Side-chain replacements in an antibody Fv designed against a Burkholderiales receiver domain

The site on this target, a response regulator receiver domain-containing protein from Burkholderiales, posed a problem of mixed chemistry. A largely nonpolar loop lay among acidic, basic and aromatic side chains, so a binder had to cover greasy surface while accommodating the charges around it. All structures and effects described here were computed, and none was measured.

Target sequence: MAGPVVAIVDDDASLREAIGSLLASFDIGSQKFCDAHALLASPMLADFSCFLSDVVMPGFNGFALAERLRALGHVQPMIFMTAHQGAHYAARAQALGACCLLTKPFTTDALMACMAQALEAGGSPQPTRP

Starting Fv: VH: EVQLVQSGAEVKKPGESLKISCKGSGYTSTDYYMHWVRQAPGQRLEWMGSIEEGDSETAYNQKFKDRFVFSLDTSVSTAYLQISSLKAEDTAVYYCARTFSVAEVYWGQGTTVTVSS VL: DIQMTQSPSSVSASVGDRVTITCSASQGVDEHLNWYQQKPGKAPKLLIYHISSLQSGVPSRFSGSGSGTDFTLTISSLQPEDFATYYCQYLAARSMTFGGGTKLEIK

The predicted pose of the binder on its target:
Amino acid sequence: MAGPVVAIVDDDASLREAIGSLLASFDIGSQKFCDAHALLASPMLADFSCFLSDVVMPGFNGFALAERLRALGHVQPMIFMTAHQGAHYAARAQALGACCLLTKPFTTDALMACMAQALEAGGSPQPTRP
Amino acid sequence: EVQLVQSGAEVKKPGESLKISCKGSGYTSTDYYMHWVRQAPGQRLEWMGSIEEGDSETAYNQKFKDRFVFSLDTSVSTAYLQISSLKAEDTAVYYCARTFSVAEVYWGQGTTVTVSS
Amino acid sequence: DIQMTQSPSSVSASVGDRVTITCSASQGVDEHLNWYQQKPGKAPKLLIYHISSLQSGVPSRFSGSGSGTDFTLTISSLQPEDFATYYCQYLAARSMTFGGGTKLEIK
């Protein structure tokens, strides 16, 4: 019936809106959250098909968010976004079972490829095809 | 119960150095932020910078990039602020503050530093 | 860098008065505008986060409002314990930016 709904977690309001509009153009619904605290307060946590979260956010970061979601029993796919590069970010995202770690700025194609993988696999990371 | 306990007051002369400690308890260190905030007598709160507990990555307010160094010793849950080449204008109360979420911010009691000739 | 400007810098008021403090940001701060209270010799205390959400234990006489770049803290009926300095604060991921403060004094 209803299509997938993605939770978008990023403290940049313009970026949240841009991503939401982009997903909508592909018939993917979204709800937007300004930080991890706001997401965790949502009564709809179990209903999201995927979490798309910034790593570096006010309060606590996206890695800590993923750990809290897992502890609460929410195992939906995670996609991380970051403006920072480094092997420690990639390793941490992989250890948490994230589908992708997107480096800002990212292209529409990169986001949508990652989104398709996350929504198709039901949260299982699809390691590399390259 | 989360607590941040800072080292005691310091009286120093210009040109000297000092190191303020901020010892945390009641939590497990992980991917959270420790901030340092300065308040000169009668003045506003002034953010100095932060250090991420997970990877020791720092961010400095441009004003404080030269003589101020943040560090962590996670084995004793303690953050440090080191100030070198002290100046009279460094006279202030120095606070550490730890963010656990946007709604959960814990502050140390403050360390008074007096720099006088 | 974001600059936060508070107004007024000080205000004298009596117990029971209504007080309004404003905060202007040099650019949009989205939802991460907070308010702190600080009494002499004490660390700052978080009153309001996300513009209008009251921190646990904060009396309902405190309220926050605003959007974009312009924000307001209102105390509806001053109590003796409310005489303090108030700061607006933008909380970014790795930084905090405080306003200049508003000292609320007993008249």
């Amino acid at each position: 019936m209803a299509g997938p709904v993605v939770a978008i977690v990023d403290d940049d309001a313009s970026l949240r809106e841009a991503i939401g509009s982009l997903l909508a153009s592909f018939d993917i619904g979204s709800q937007k959250f300004c930080d991890a605290h706001a997401l965790l307060a949502s009564p709809m946590l179990a209903d999201f098909s995927c979490f798309l979260s910034d790593v570096v956010m006010p309060g606590f970061n996206g890695f800590a968010l993923a750990e809290r979601l897992r502890a609460l029993g929410h195992v939906q796919p995670m996609i991380f976004m970051t403006a920072h590069q480094g092997a420690h970010y990639a390793a941490r995202a992989q250890a948490l079972g994230a589908c992708c770690l997107l480096t800002k700025p990212f292209t529409t194609d990169a986001l949508m490829a990652c989104m398709a993988q996350a929504l198709e696999a039901g949260g299982s990371p699809q390691p590399t095809r390259p | 119960e989360v607590q941040l306990v800072q080292s005691g007051a310091e009286v120093k002369k210009p040109g000297e150095s000092l190191k303020i400690s901020c010892k945390g308890s009641g939590y497990t260190s992980t991917d959270y932020y420790m901030h340092w905030v300065r308040q000169a007598p009668g003045q506003r709160l002034e953010w100095m910078g932060s250090i991420e507990e997970g990877d020791s990555e720092t961010a400095y307010n441009q004003k404080f990039k030269d003589r101020f160094v943040f560090s962590l010793d996670t084995s004793v849950s303690t953050a440090y602020l080191q100030i070198s080449s002290l100046k009279a204008e460094d006279t202030a109360v120095y606070y550490c503050a730890r963010t656990f979420s946007v709604a959960e911010v814990y502050w140390g009691q403050g360390t008074t530093v007096t720099v006088s000739s | 860098d974001i600059q936060m400007t508070q107004s007024p810098s000080s205000v004298s008021a009596s117990v029971g008065d209504r007080v309004t403090i404003t905060c202007s940001a040099s650019q949009g701060v989205d939802e991460h505008l907070n308010w702190y209270q600080q009494k002499p010799g004490k660390a700052p205390k978080l009153l309001i986060y996300h513009i209008s959400s009251l921190q646990s234990g904060v009396p309902s006489r405190f309220s926050g409002s605003g959007s974009g770049t312009d924000f307001t803290l209102t105390i509806s009926s001053l109590q003796p314990e409310d005489f303090a300095t108030y700061y607006c604060q933008y909380l970014a991921a790795r930084s905090m930016t405080f306003g200049g403060g508003t000292k609320l004094e007993i008249k």

Numbering is sequential along each chain and follows no antibody scheme. Binder residues are marked VH or VL, and unmarked residues belong to the target. Each round modified the working design, meaning the best so far, and was compared with it.

Round 1 combined VH D55->E and VL Y49->E. The aspartate, in CDR-H2, had hydrogen-bonded to H88, while the framework tyrosine had only grazed H37. The variant was predicted to bind the target far worse. VH E55 rested against H88 and Y89 without that hydrogen bond, and VL E49 stayed marginal. The lost bond or the added negative charge may have been responsible.

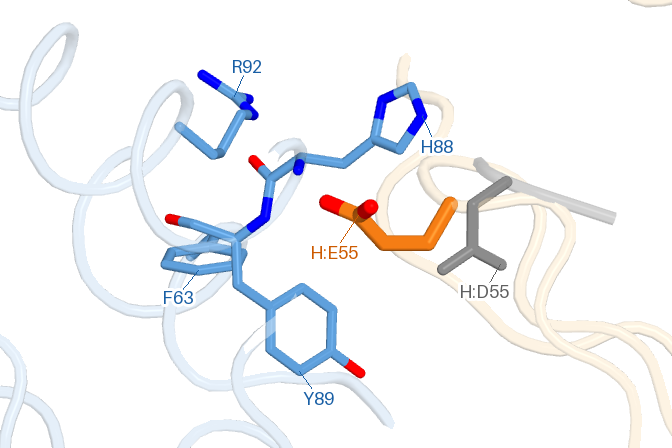
VH D55->E near F63, H88, Y89 and R92, with the old side chain gray, the new one orange and target residues blue. Here and below, any dashes link polar atoms that lie close in one sampled model; the discussion ignores those that don't recur across predictions.

Round 2 paired VL H32->M with VL A93->V. The CDR-L1 histidine had lain against D11, C34 and P58 and hydrogen-bonded to D35, and the CDR-L3 alanine had touched V56 and M57. Predicted binding went down sharply. No reliable complex emerged, but methionine may have been a poor partner for D35, or valine too bulky.

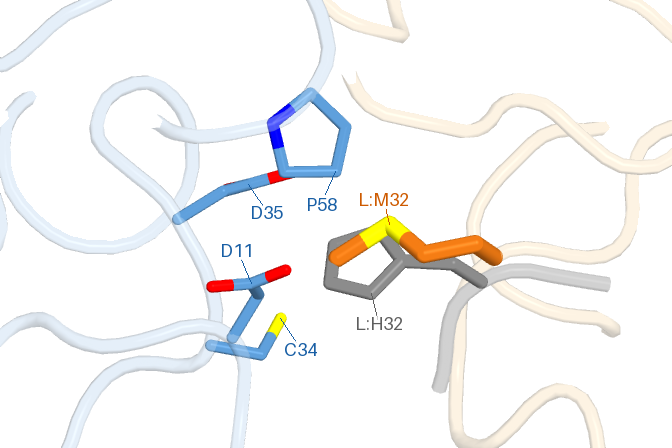
VL H32->M beside D11, C34, D35 and P58.

Round 3 introduced VH Y32->I and VL Y49->G. The first tyrosine, in CDR-H1, had contacted F60 and A64 and hydrogen-bonded to R68, and the second had skimmed H37. With both replacements applied, modelled binding was greatly reduced. The Fv could not be placed with confidence, leaving the cause unresolved.

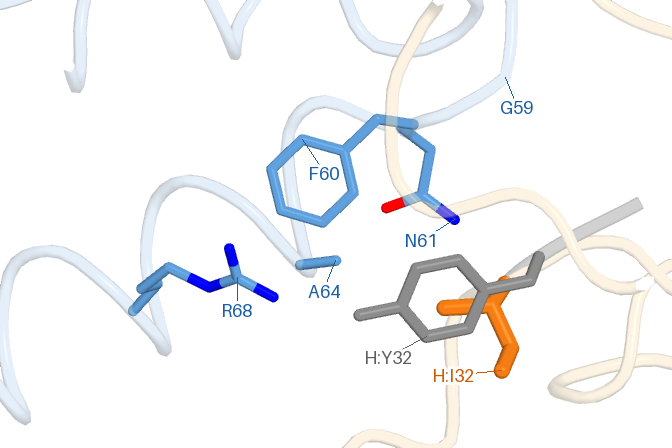
VH Y32->I with F60, A64 and R68 nearby.

Round 4 tested VH V102->E and VL A93->P. The CDR-H3 valine had nestled against D35, H37 and P58, and the alanine against V56 and M57. The pair was predicted to leave the Fv much less able to bind. Its position was uncertain, though a carboxylate beside D35 would plausibly be repelled, and proline might distort CDR-L3.

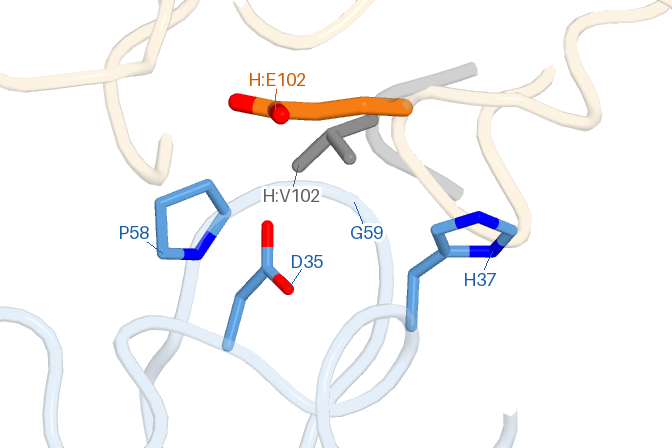
VH V102->E among D35, H37, P58 and G59.

Round 5 made VH D31->E and VL L91->N. The CDR-H1 aspartate had formed a salt bridge with R92 and a backbone hydrogen bond to N61, touching A64 close to the like-charged E67. The CDR-L3 leucine had covered P58. These replacements were expected to weaken binding. VH E31 kept the old interactions and also met F63 and E67, but VL N91 scarcely reached P58, and VL R94 lost its hydrogen bond to Y89. Poorer nonpolar cover of P58 was one plausible cause.

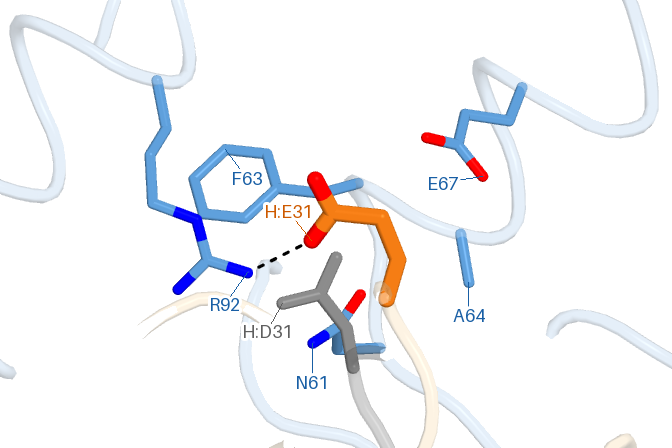
VH D31->E near N61, F63, A64, E67 and R92.

Round 6 combined VH D31->Y, at the salt bridge to R92, with VH F100->M in CDR-H3, where phenylalanine had brushed G59, F60 and R68. Once they were introduced, the modelled Fv became neither appreciably tighter nor weaker, and they were not kept. VH Y31 lay against F63, A64, E67 and R92, and the VH M100 backbone hydrogen-bonded to R68. These gains may have offset the lost salt bridge.

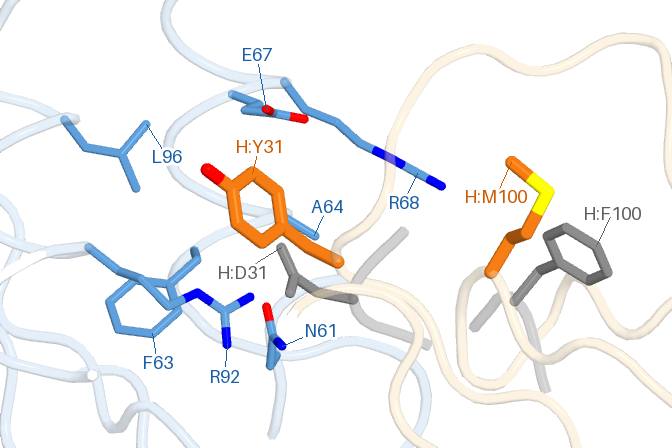
VH D31->Y and VH F100->M near F63, A64, E67, R68 and R92.

Round 7 paired VH S101->T with VL H32->F. The CDR-H3 serine had touched F60, and the histidine had bonded to D35. The variant was predicted to bind far worse. No trustworthy arrangement was found. Phenylalanine's inability to make the histidine's hydrogen bond could have mattered, as could threonine's extra methyl group.

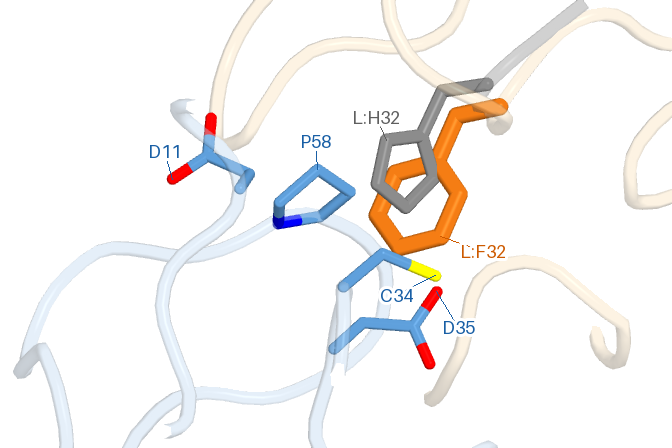
VL H32->F, superimposed on the earlier design's pose, beside D11, C34, D35 and P58.

Round 8 brought VH D31->Y together with VH G54->F. The aspartate had paired with R92, whereas the CDR-H2 glycine had made no consistent contact. Computed binding stayed roughly level, and the working design was unchanged. VH Y31 hydrogen-bonded to E67 and R92, and VH F54 leaned on F63, H88 and R92. The added contact perhaps only made up for the salt bridge.

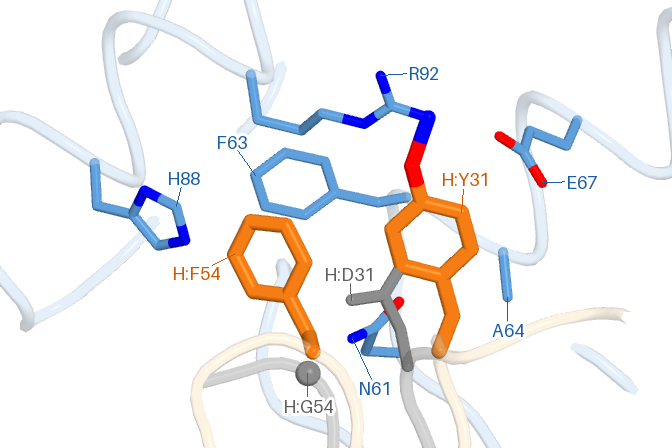
VH D31->Y and VH G54->F near F63, E67, H88 and R92.

Round 9 introduced VH Y32->L and VL R94->L. The tyrosine had engaged F60, A64 and R68, and the CDR-L3 arginine had touched V56 and hydrogen-bonded to Y89. With these applied, predicted binding was enhanced, and the variant became the working design. Neither leucine held a steady contact, although VH Y33 now rested on G59. The contacts did not readily explain the gain.

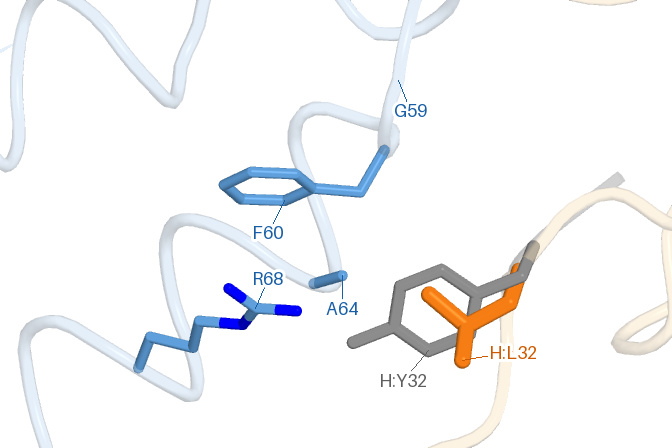
VH Y32->L with G59, F60, A64 and R68.

Round 10 tested VH E57->F and VL H32->L. The CDR-H2 glutamate had hydrogen-bonded to Y89, and the histidine to D35. The pair was predicted to leave the Fv far less able to bind. VH F57 met H84, while VL L32 retained only C34, and neighboring VL E31 lost its salt bridge with R16. This loosening of CDR-L1 probably outweighed new contacts made by CDR-H2.

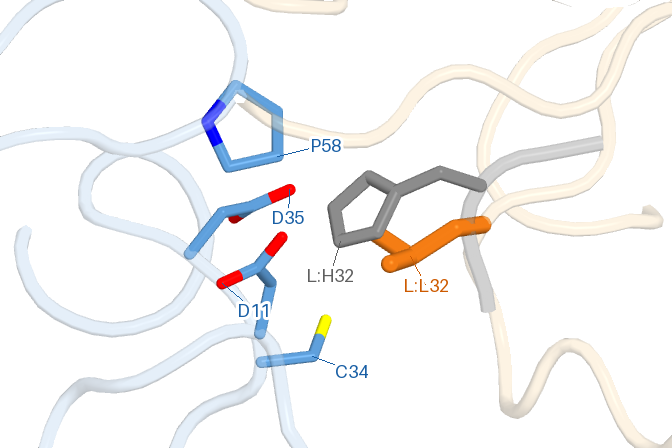
VL H32->L beside D11, C34, D35 and P58.

Round 11 made VH D55->E and VH F100->L. In the working design, the aspartate had rested on H88 and the phenylalanine had lightly touched G59 and F60. The replacements were expected to improve binding, and both were carried forward. VH E55 contacted F63 and H88 and formed a salt bridge with R92, and the VH L100 backbone hydrogen-bonded to R68. Glutamate's longer reach may have helped, but it had formed no such bridge in round 1, so any benefit apparently depended on the surrounding sequence.

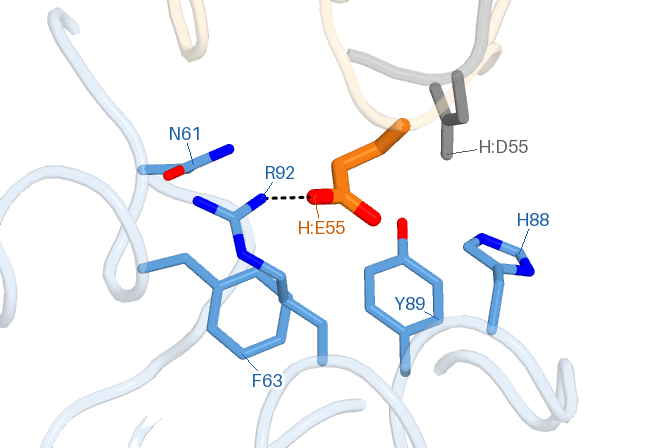
VH D55->E near N61, F63, H88, Y89 and R92.

Round 12 combined VH D31->Q with VL E31->G in CDR-L1. The old residues had formed salt bridges with R92 and R16, respectively. Once both were replaced, the Fv became a much weaker binder in the prediction. VH Q31 hydrogen-bonded to E67, and VL G31 made no lasting contact. Because VH D31 had been replaced at little net cost in rounds 6 and 8, the loss at R16 seemed the likelier cause.

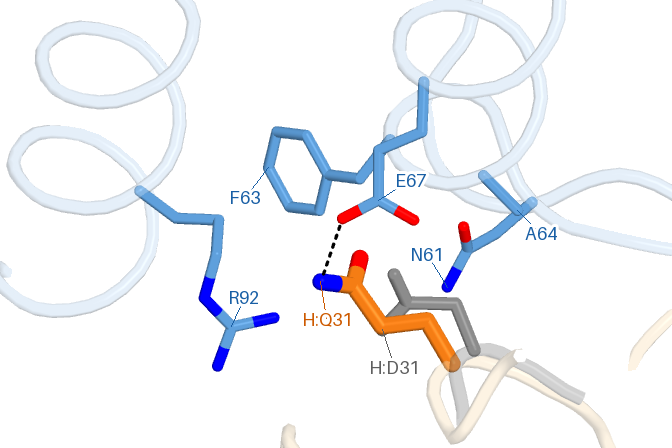
VH D31->Q near N61, F63, A64, E67 and R92.

Round 13 paired VH E55->T with VH T99->S. The glutamate had engaged F63, H88 and R92, and the CDR-H3 threonine had hydrogen-bonded to the G59 backbone. The variant was predicted to bind worse. VH T55 touched only H88, and VH S99 met G59 without the bond. Either missing polar interaction could have contributed.

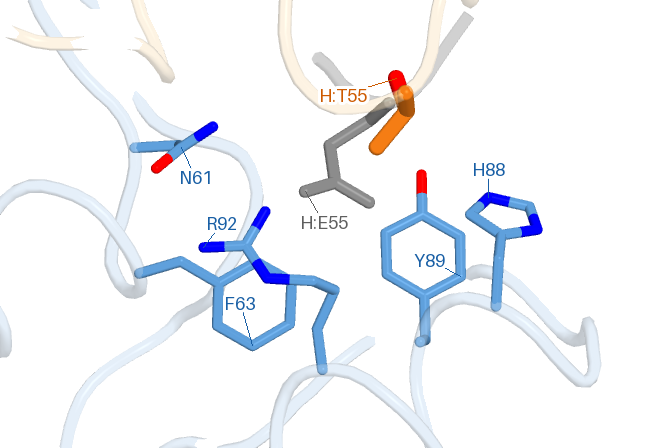
VH E55->T near F63, H88, Y89 and R92.

Round 14 introduced VH Y33->Q and VH V102->L. The CDR-H1 tyrosine had hydrogen-bonded to the M57 backbone and lain over G59 and F60, while the valine had fitted against D35, H37 and P58. Computed binding fell steeply. Without a dependable model of the complex, loss of the ring and crowding by leucine remained conjectures.

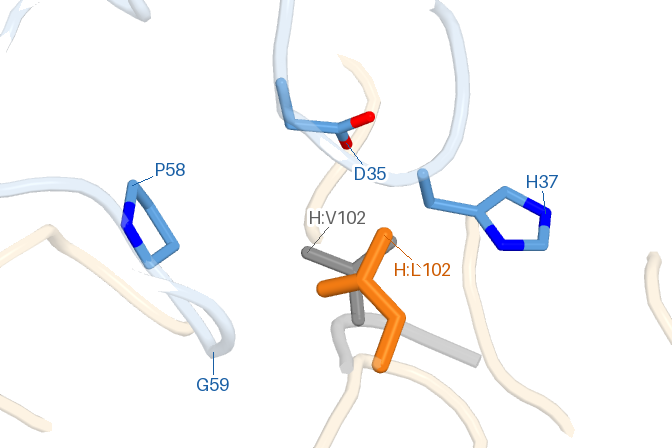
VH V102->L among D35, H37, P58 and G59.

Round 15 tested VH S101->I and VL A92->I. The serine had contacted F60, and the CDR-L3 alanine had just reached P58. With these applied, predicted binding was greatly reduced. The binding geometry was unresolved, but branched side chains may have lacked room against the target loop.

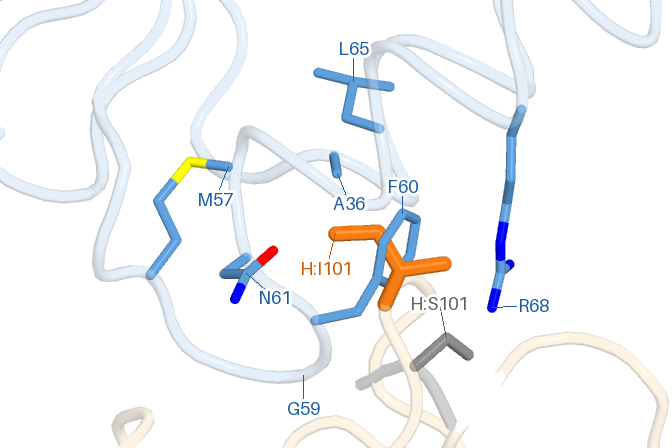
VH S101->I, superimposed on the earlier design's pose, near M57, G59, F60 and R68.

The best design overall came from round 11 and carried VH Y32->L, VH D55->E, VH F100->L and VL R94->L. It was predicted to bind better than the starting Fv, with a confidently modelled interface.

Final Fv: VH: EVQLVQSGAEVKKPGESLKISCKGSGYTSTDLYMHWVRQAPGQRLEWMGSIEEGESETAYNQKFKDRFVFSLDTSVSTAYLQISSLKAEDTAVYYCARTLSVAEVYWGQGTTVTVSS VL: DIQMTQSPSSVSASVGDRVTITCSASQGVDEHLNWYQQKPGKAPKLLIYHISSLQSGVPSRFSGSGSGTDFTLTISSLQPEDFATYYCQYLAALSMTFGGGTKLEIK

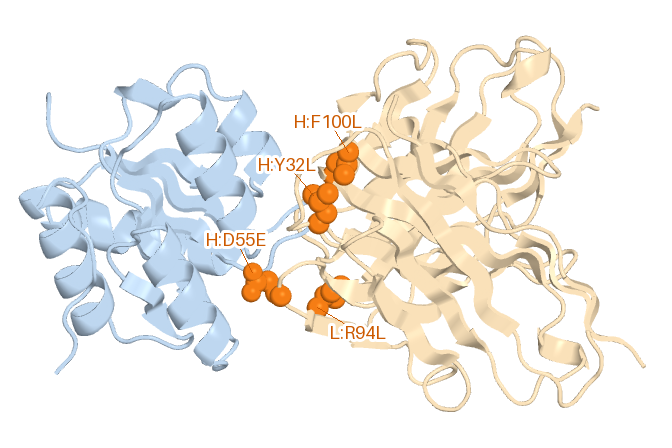
The whole final complex, with the target pale blue, the binder pale orange and side chains that differ from the start as orange spheres.

Because replacements always came in pairs, preferences at single positions remained inferences. The predictions favored a close fit to the target loop from V56 to F60, using an aromatic hydrogen-bonding residue at VH Y33, a hydroxyl at VH T99, nonpolar side chains at VH V102 and VL L91, and small ones at VH S101, VL A92 and VL A93. Around that core, they favored polar partners for D35 at VL H32 and VL H50 and for N61 at VH E52, with acids facing the arginines: VL E31 for R16, and VH E55 and VH D31 for R92. Tyrosine appeared tolerable in place of VH D31. The changes to avoid, on these predictions, were nonpolar replacement of VL H32, added bulk or charge against the central loop, and removal of the salt bridges made by VL E31 and VH E55.